A tyrosine on a β-strand, flanked in sequence by leucines, is the landmark of this site on a DUF2642 domain-containing protein from Bacillaceae. The binder is an antibody Fv. Every structure and binding outcome here comes from computation rather than measurement.

Target sequence: MTYSFLEEETIYNAMETNSSVSFYVFDHLALGETIITGKTIFIDYNNKHFRLVKDTTEEILYLPFSMISKITK

Starting design: VH: QVQLVQSGAEVKKPGASVKVSCRASGYIDKRLQIHWVRQAPGQGLEWMGWSRLKSGSTNYTQKFQGRVTLTTDTSINTAYMELSRLRPDDTAVYYCARQDDDEPGPPHLDPWGQGTLVTVSS VL: QSVLTQPPSASGSPGQSVTISCTGTSNYVGDGFVVSWYQHHPGKAPKLMIYEDSKRPSGVPDRFSGSKSGNTASLTVSGLQAEDEADYYCNSYLYLNTFVFGGGTKLTVL

A model of the two together, with the target as the first chain:
């Protein structure tokens, strides 16, 4: 199931406000859902991905929009 | 502008440990992430894990969990990879590489260190 | 991590072109499959030749080019020279800060 433009807008708004949000990400390797909390620092519209800095580790992730099942504040 | 220089070759016996260093120089930002990749003789490149130089956070592939320890010393901009309980099939060249996040697309690995040969033999 | 498949070898004569393929073999590479290519001469560090499918870093000759169609990325080396004899690895960033390498292709210049 693919995400709507609404999820992209939420990611954009979180980036604009420099807000930490929680992303529910489906992990195809673990066949399960994981929660990643962090701040979006860039949105790659051409590849339908975004860059996220995790709050806990400061590691940088490059995540596809299609893996996001839910976003909470 | 970033350069990575690794420690010299090591010869170890089975059961021992080895600790390889990777010193970063040039422009070092707070997000510097160092990846470790090895190549055994006649084999391809195998990704092992990463560490963030400033925070010390790490991750490893499941294959190396429990045997690999990645640490950092921020005072000398150096990342370390320690591999324990060495076996002869751990003989390989071990490389460090910088995660390049300078552009918006997916990250890649650039630059690389020169490699450290670790030979494990009885 | 052999989710990326490369032919084990390729060859060409000086001045010719050679293309090396890299095919994603599972859903684990995901949407937006994006590839980097590394050149590896024995005894030296691997060198980035192509990133984001087709971009060349500064200092890489334009006879190295990359492309992608569907699940298959390609590295083309034109005007083949003796120094191009090396191993070539495709690589992809997987989510959660994992990198995966293809098995590598040994390019021989005849």
């Amino acid at each position: 199931m693919t995400y709507s433009f609404l999820e992209e807008e939420t990611i954009y708004n979180a980036m604009e406000t420099n807000s930490s949000v929680s992303f529910y990400v489906f992990d195809h390797l673990a066949l399960g859902e994981t929660i990643i909390t962090g701040k979006t620092i860039f949105i790659d519209y051409n590849n339908k991905h975004f860059r996220l800095v995790k709050d806990t580790t400061e590691e940088i992730l490059y995540l596809p929009f299609s893996m996001i099942s839910k976003i909470t504040k | 502008q970033v350069q990575l220089v690794q420690s010299g070759a090591e010869v170890k016996k089975p059961g021992a440990s080895v600790k390889v260093s990777c010193r970063a120089s040039g422009y070092i930002d707070k997000r510097l992430q160092i990846h470790w990749v090895r190549q055994a003789p006649g084999q391809g490149l195998e990704w092992m894990g990463w560490s963030r130089l400033k925070s010390g956070s790490t991750n490893y592939t499941q294959k190396f969990q429990g045997r690999v320890t990645l640490t950092t010393d921020t005072s000398i901009n150096t990342a370390y990879m320690e591999l324990s309980r060495l076996r002869p099939d751990d003989t390989a060249v071990y490389y460090c590489a910088r995660q390049d996040d300078d552009e918006p697309g997916p990250p890649h690995l650039d630059p690389w260190g020169q490699g450290t040969l670790v030979t494990v033999s009885s | 991590q052999s989710v990326l498949t490369q032919p084990p070898s390729a060859s060409g004569s000086p001045g010719q072109s050679v293309t090396i393929s890299c095919t994603g073999t599972s859903n684990y590479v995901g949407d937006g499959f994006v590839v980097s290519w590394y050149q590896h001469h024995p005894g030296k560090a691997p060198k980035l030749m192509i990133y984001e499918d087709s971009k060349r870093p500064s200092g890489v000759p334009d006879r190295f080019s990359g492309s992608k169609s569907g699940n298959t990325a390609s590295l083309t080396v034109s005007g083949l020279q003796a120094e191009d004899e090396a191993d070539y690895y495709c690589n992809s960033y997987l989510y959660l800060n994992t990198f995966v390498f293809g098995g590598g292709t040994k390019l021989t210049v005849l």

Binder residues are marked HC (heavy chain) or LC (light chain) and numbered sequentially along each chain; unmarked residues belong to the target. Initially, the landmark Tyr62 meets HC Pro106, HC Pro107 and LC Tyr93, while LC Asn97 hydrogen-bonds to Glu59 and the Ile60 backbone.

## Trial 1

Summary for HC P107D: a neutral change in predicted binding. Aspartate rests against Tyr62 as proline does. LC Asp31 gains a salt bridge to Lys48 while HC Asp101 loses its own to Arg51, possibly an even trade. The starting design is retained.

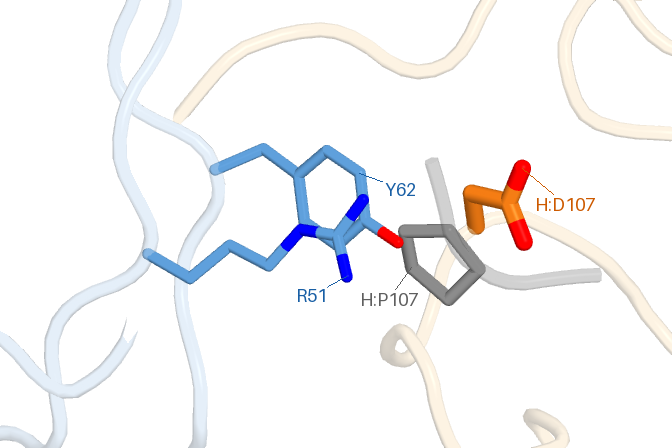
HC P107D near Arg51 and Tyr62, with the old side chain gray, the new one orange and target residues blue. The close-ups each come from a single predicted structure, whose polar contacts are dashed; the description keeps to bonds found in a majority of the models.

## Trial 2

Against the target, HC E103I + LC F33H + LC Y95V is predicted to outperform the starting design. HC Ile103 lies against Arg51, which glutamate only grazes, and LC His33 reaches Met67. LC Val95 gives up the tyrosine's hydrogen bonds to Asp27, His28 and Leu29 and nestles among Val25, His28, Pro64 and Met67. The pose shifts, bringing HC Trp47 onto Leu29. Better nonpolar packing may be responsible, but no single mutation can be credited. All three are carried forward.

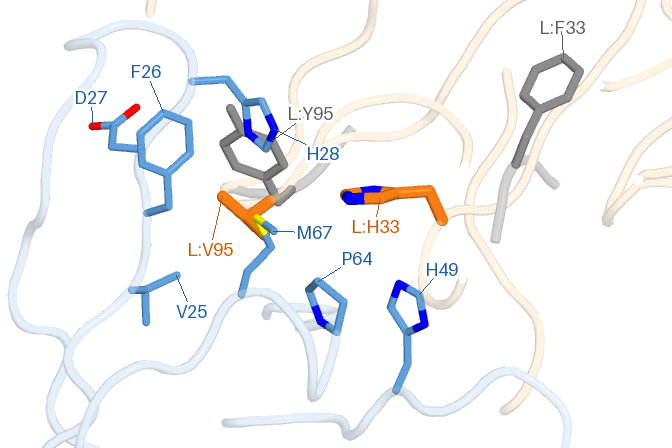
LC Y95V + LC F33H with Val25, Asp27, His28, Pro64 and Met67.

## Trial 3

If HC D102E + LC L94F is introduced, binding is expected to weaken. Beforehand, HC Asp102 skims Arg51 and LC Leu94 contacts His28. The larger side chains may fit poorly, but the variant cannot be placed reliably enough to tell, and it is dropped.

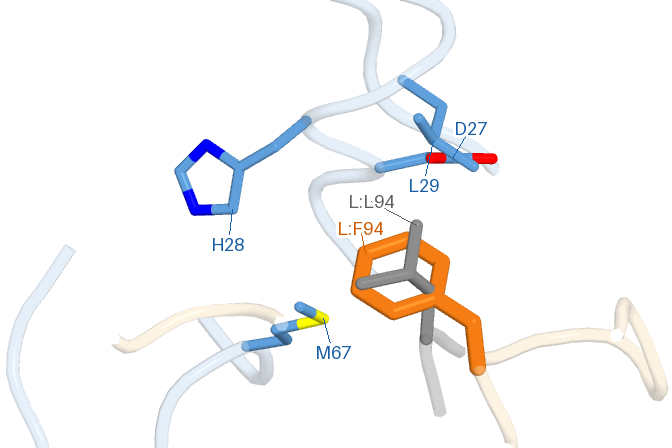
LC L94F with Asp27, His28, Leu29 and Met67.

## Trial 4

HC S57T is worth a look because it leaves predicted binding about the same. Serine has no stable target contact, and threonine only brushes the target's Thr57, suggesting a peripheral position. Serine stays.

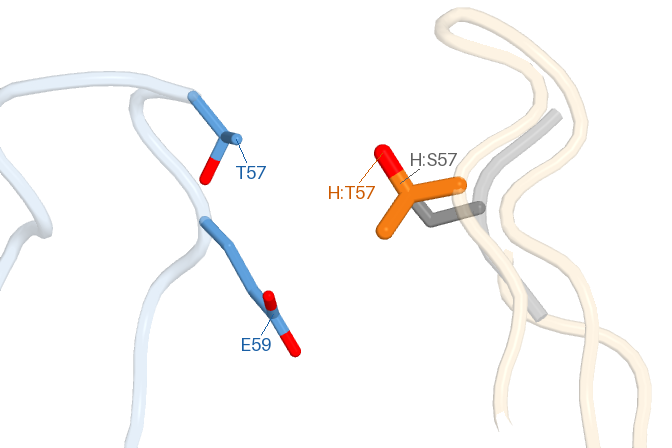
HC S57T beside the target's Thr57 and Glu59.

## Trial 5

Summary for HC P107L: a predicted improvement. Both residues contact Tyr62 from CDR-H3, but leucine plausibly covers the ring better than proline or aspartate. LC His33 gains Pro64 and LC Asn97 regains its Ile60 backbone bond, although hydrogen bonds to Arg51 and Asn47 disappear. Leucine is carried forward.

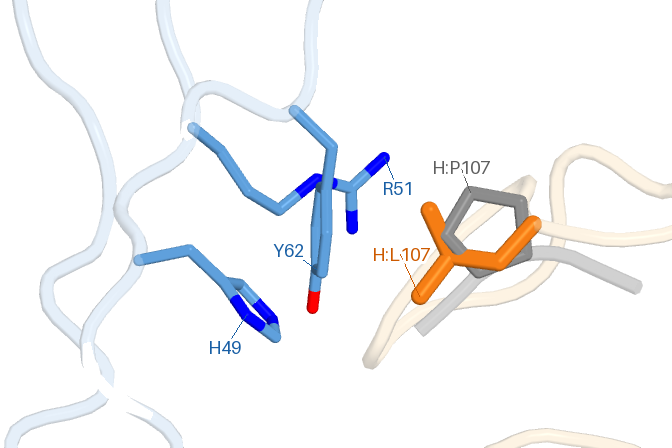
HC P107L with His49, Arg51 and Tyr62.

## Trial 6

Against the target, HC D101N + HC D102T + LC V34I is modelled on par with the best design so far. The original residues make marginal contact at most. HC Asn101 now hydrogen-bonds to the Ile60 backbone, HC Thr102 grazes Ile60, and LC Ile34 meets Tyr62. Light-chain losses at Ser66 and Pro64 may cancel these gains. None of the mutations is kept.

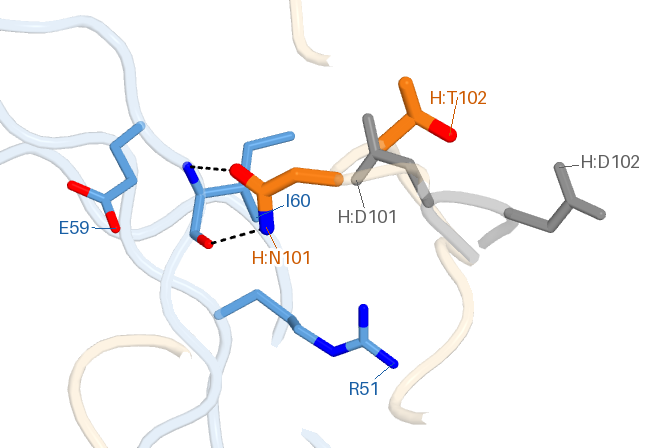
HC D101N + HC D102T with Arg51, Glu59 and Ile60.

## Trial 7

If LC N97V is made, binding is predicted to be far worse. This CDR-L3 asparagine hydrogen-bonds to Glu59 and the Ile60 backbone, which a valine side chain cannot do. That loss is a likely cause, though the variant yields no dependable structure. Asparagine stays.

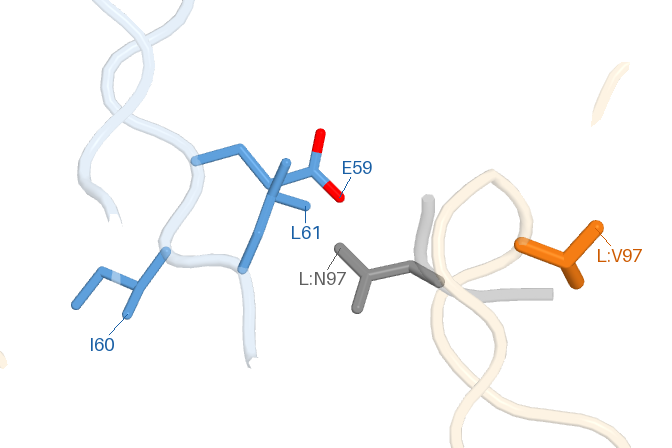
LC N97V with Glu59, Ile60 and Leu61.

## Trial 8

LC N27T merits a look because predicted binding hardly moves. Asparagine contacts Met67 and forms a backbone hydrogen bond with His28; threonine, in a shifted pose, meets Ser66 instead. New hydrogen bonds to Tyr62 and Ser66 elsewhere may offset lost packing at Asp27, His28 and Ile60. The mutation is not adopted.

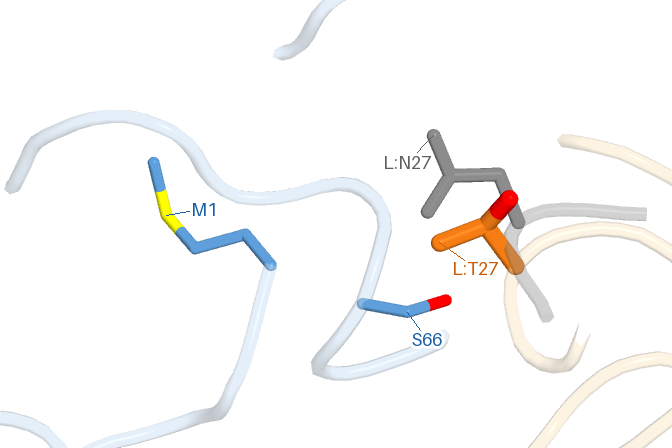
LC N27T with Met1 and Ser66, the old binder superimposed on the new pose.

## Trial 9

Summary for HC R31Y + LC V95A: a computed improvement. HC Tyr31 keeps the arginine's contact with Ile60. LC Ala95 only skims Val25, His28, Pro64 and Met67, against which valine packs, while LC Leu96 gains Val25 and LC Glu52 hydrogen-bonds to Asn47. The smaller residue may let CDR-L3 settle better, although this trial does not separate the mutations. Both are carried forward.

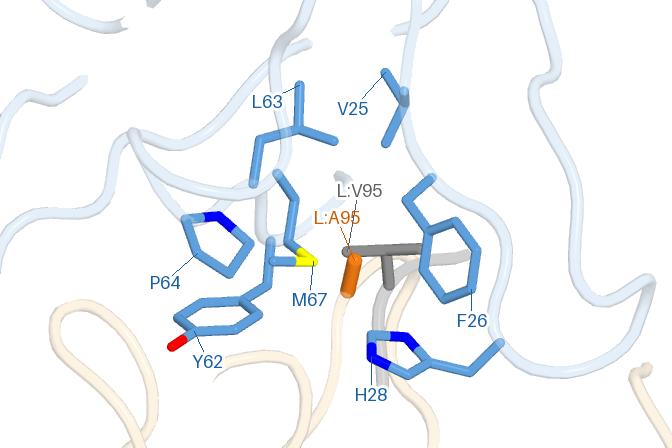
LC V95A with Val25, His28, Tyr62, Pro64 and Met67.

## Trial 10

Against the target, HC L107P is predicted to perform far worse than the best design so far. Leucine here spans His49 and Tyr62, whereas proline reaches only Tyr62. Light-chain contacts with Pro64, Ser66 and Met67 are lost, and LC Glu52 approaches the like-charged Asp44. Leucine, which appears to help seat both chains, is retained.

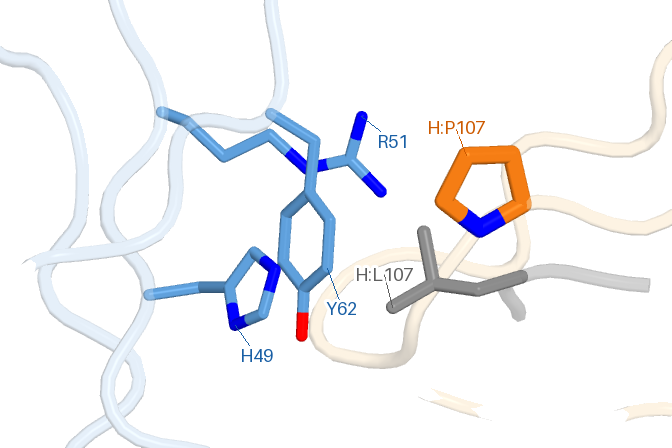
HC L107P with His49, Arg51 and Tyr62.

## Trial 11

If LC N97L is made, much weaker binding is expected. Leucine resembles asparagine in size but lacks the amide for bonding to the Ile60 backbone. No trustworthy pose emerges, but together with the valine result this suggests a need for hydrogen bonding. The mutation is discarded.

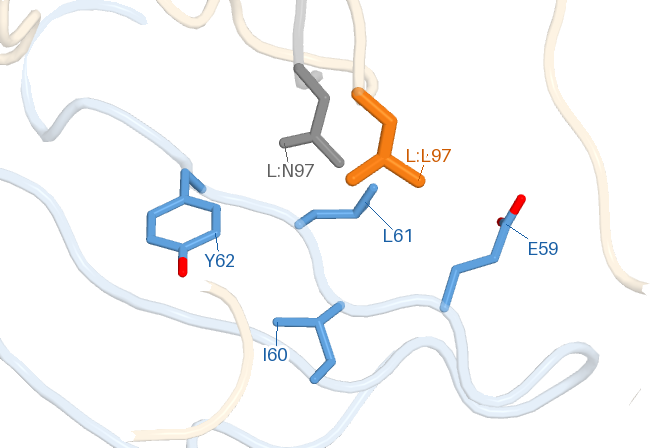
LC N97L with Glu59, Ile60, Leu61 and Tyr62.

## Trial 12

LC F99Y is worth a look because it improves predicted binding. Neither ring contacts the target consistently, and elsewhere LC Asn27 merely loses Met67, so the contacts do not explain the gain. This variant becomes the best design so far.

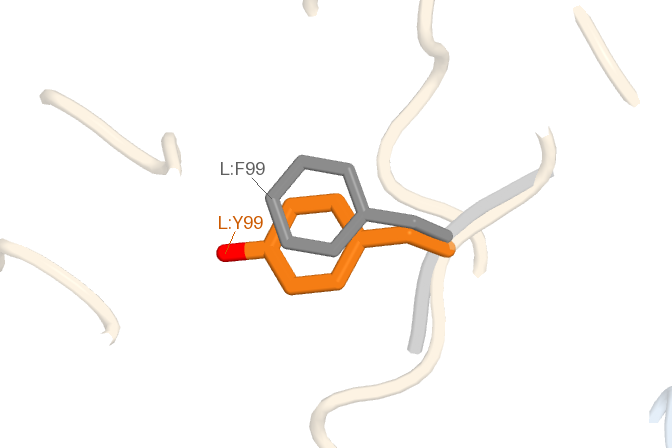
LC F99Y, with no target residue near enough to draw.

## Trial 13

Summary for HC R52M + HC L107P + LC A95V: a large predicted setback. HC Met52 preserves contact with Glu59, and HC Pro107 with Tyr62. LC Val95 presses on Leu63, Pro64 and Met67, in a patch that alanine only brushes. HC Trp47 loses Leu29 and LC Asp31 loses its Lys48 salt bridge, suggesting poorer overall seating. Individual effects are unresolved, and the set is dropped.

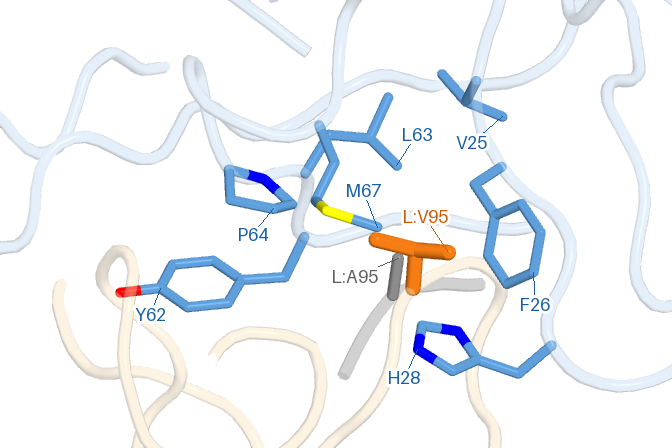
LC A95V with Val25, Leu63, Pro64 and Met67.

## Trial 14

Against the target, HC R52M + HC G105T + HC L107P is computed to fall behind the best design so far. Methionine and proline again hold Glu59 and Tyr62, respectively. HC Thr105 forms a backbone hydrogen bond to Arg51, whereas glycine only grazes Tyr62. This apparently fails to offset losing the Lys48 salt bridge and the LC His33 contact with Pro64. None is kept.

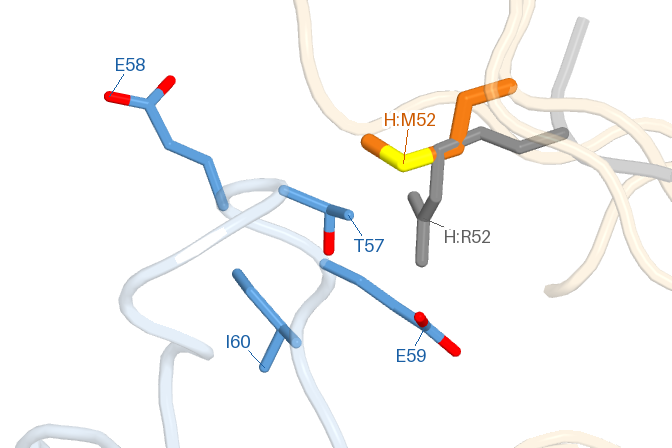
HC R52M with the target's Thr57, Glu58, Glu59 and Ile60.

## Trial 15

If LC A95V is made alone, predicted binding falls sharply. Valine packs against Leu63 and Pro64, more closely than alanine, yet LC Leu96 loses Val25 and HC Trp47 loses Leu29. The extra bulk probably holds other residues away from the target. Alanine stays.

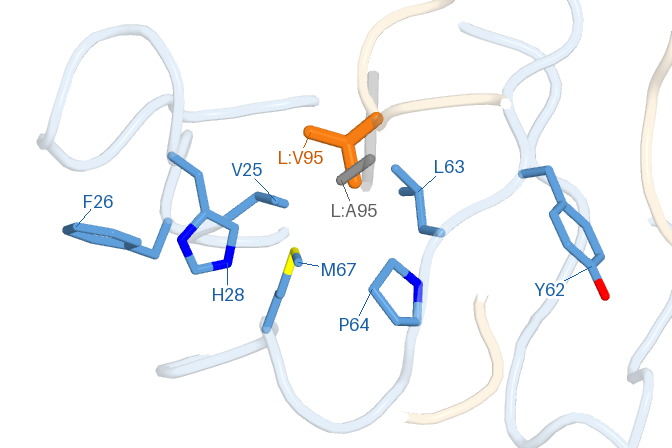
LC A95V with Val25, His28, Leu63 and Pro64.

## Trial 16

HC L107P + LC A95V deserves a look because it greatly impairs modelled binding. Proline retains Tyr62, and valine replaces alanine's light touch with packing against Val25, Leu63, Pro64 and Met67. However, the Lys48 salt bridge breaks and LC His33 leaves Pro64. The outcome agrees with each mutation's separate effect, and both are rejected.

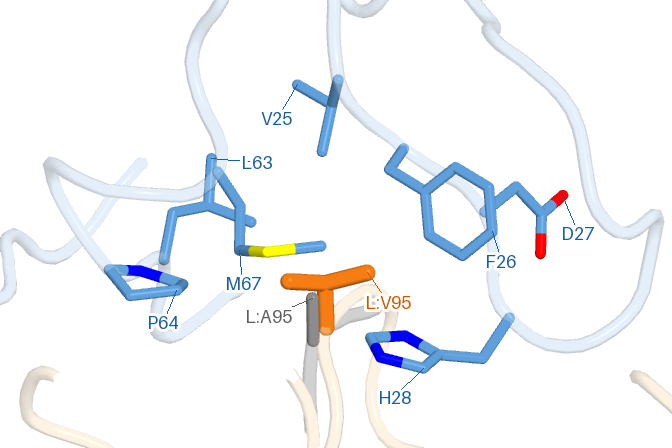
LC A95V with Val25, Asp27, Leu63, Pro64 and Met67.

## Trial 17

Summary for HC N59M + HC D101V: a large computed setback. HC Met59 settles on Leu29, which asparagine scarcely reaches, and may displace HC Trp47, which loses that contact. HC Val101 lacks the aspartate's contact with Tyr62, and the Lys48 salt bridge disappears. Either mutation could be responsible, and neither is kept.

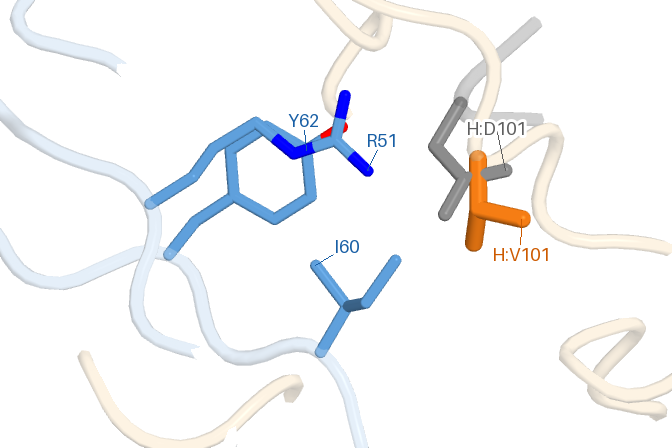
HC D101V with Arg51, Ile60 and Tyr62.

## Final design and target preferences

The overall best design comes from trial 12 and carries HC R31Y + E103I + P107L and LC F33H + Y95A + F99Y. It is predicted to bind far better than the start, with moderate confidence in its modelled interface.

Final design: VH: QVQLVQSGAEVKKPGASVKVSCRASGYIDKYLQIHWVRQAPGQGLEWMGWSRLKSGSTNYTQKFQGRVTLTTDTSINTAYMELSRLRPDDTAVYYCARQDDDIPGPLHLDPWGQGTLVTVSS VL: QSVLTQPPSASGSPGQSVTISCTGTSNYVGDGHVVSWYQHHPGKAPKLMIYEDSKRPSGVPDRFSGSKSGNTASLTVSGLQAEDEADYYCNSYLALNTYVFGGGTKLTVL

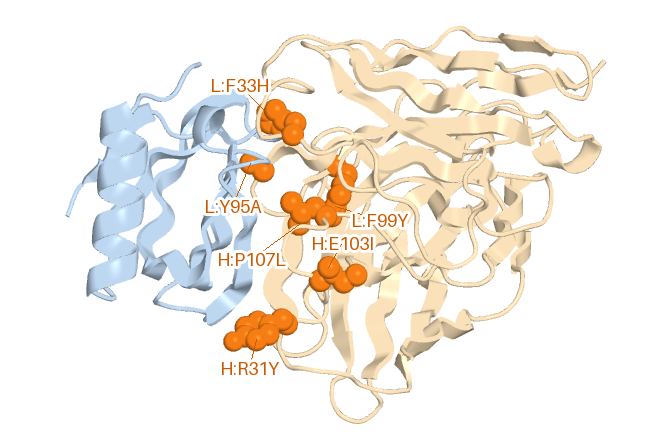
The final complex, with the target pale blue, the binder pale orange and side chains that differ from the start as orange spheres.

The predictions favor three features most clearly: hydrophobic leucine at HC 107 against Tyr62, small alanine at LC 95 facing the patch around Pro64, and hydrogen-bonding asparagine at LC 97 beside the Ile60 backbone. Tyrosine at LC 99 is also favored, for no evident structural reason.

Around this core, the favored model places HC Asp101 and LC Tyr93 on Tyr62, HC Tyr31 on Ile60, LC His33 on Pro64 and Met67, and LC Leu96 on Val25, Asp27 and Ile36. Aromatic packing of HC Trp47 on Leu29 and the salt bridge from LC Asp31 to Lys48 seem worth preserving, since each is missing from several poorer variants, though neither residue is tested directly.

The predictions disfavor returning to proline at HC 107 or valine at LC 95, and replacing LC Asn97 with an aliphatic residue. They also disfavor HC D102E + LC L94F and HC N59M + HC D101V as pairs. Closer packing at one position appears unhelpful when it costs contacts across the rest of the site.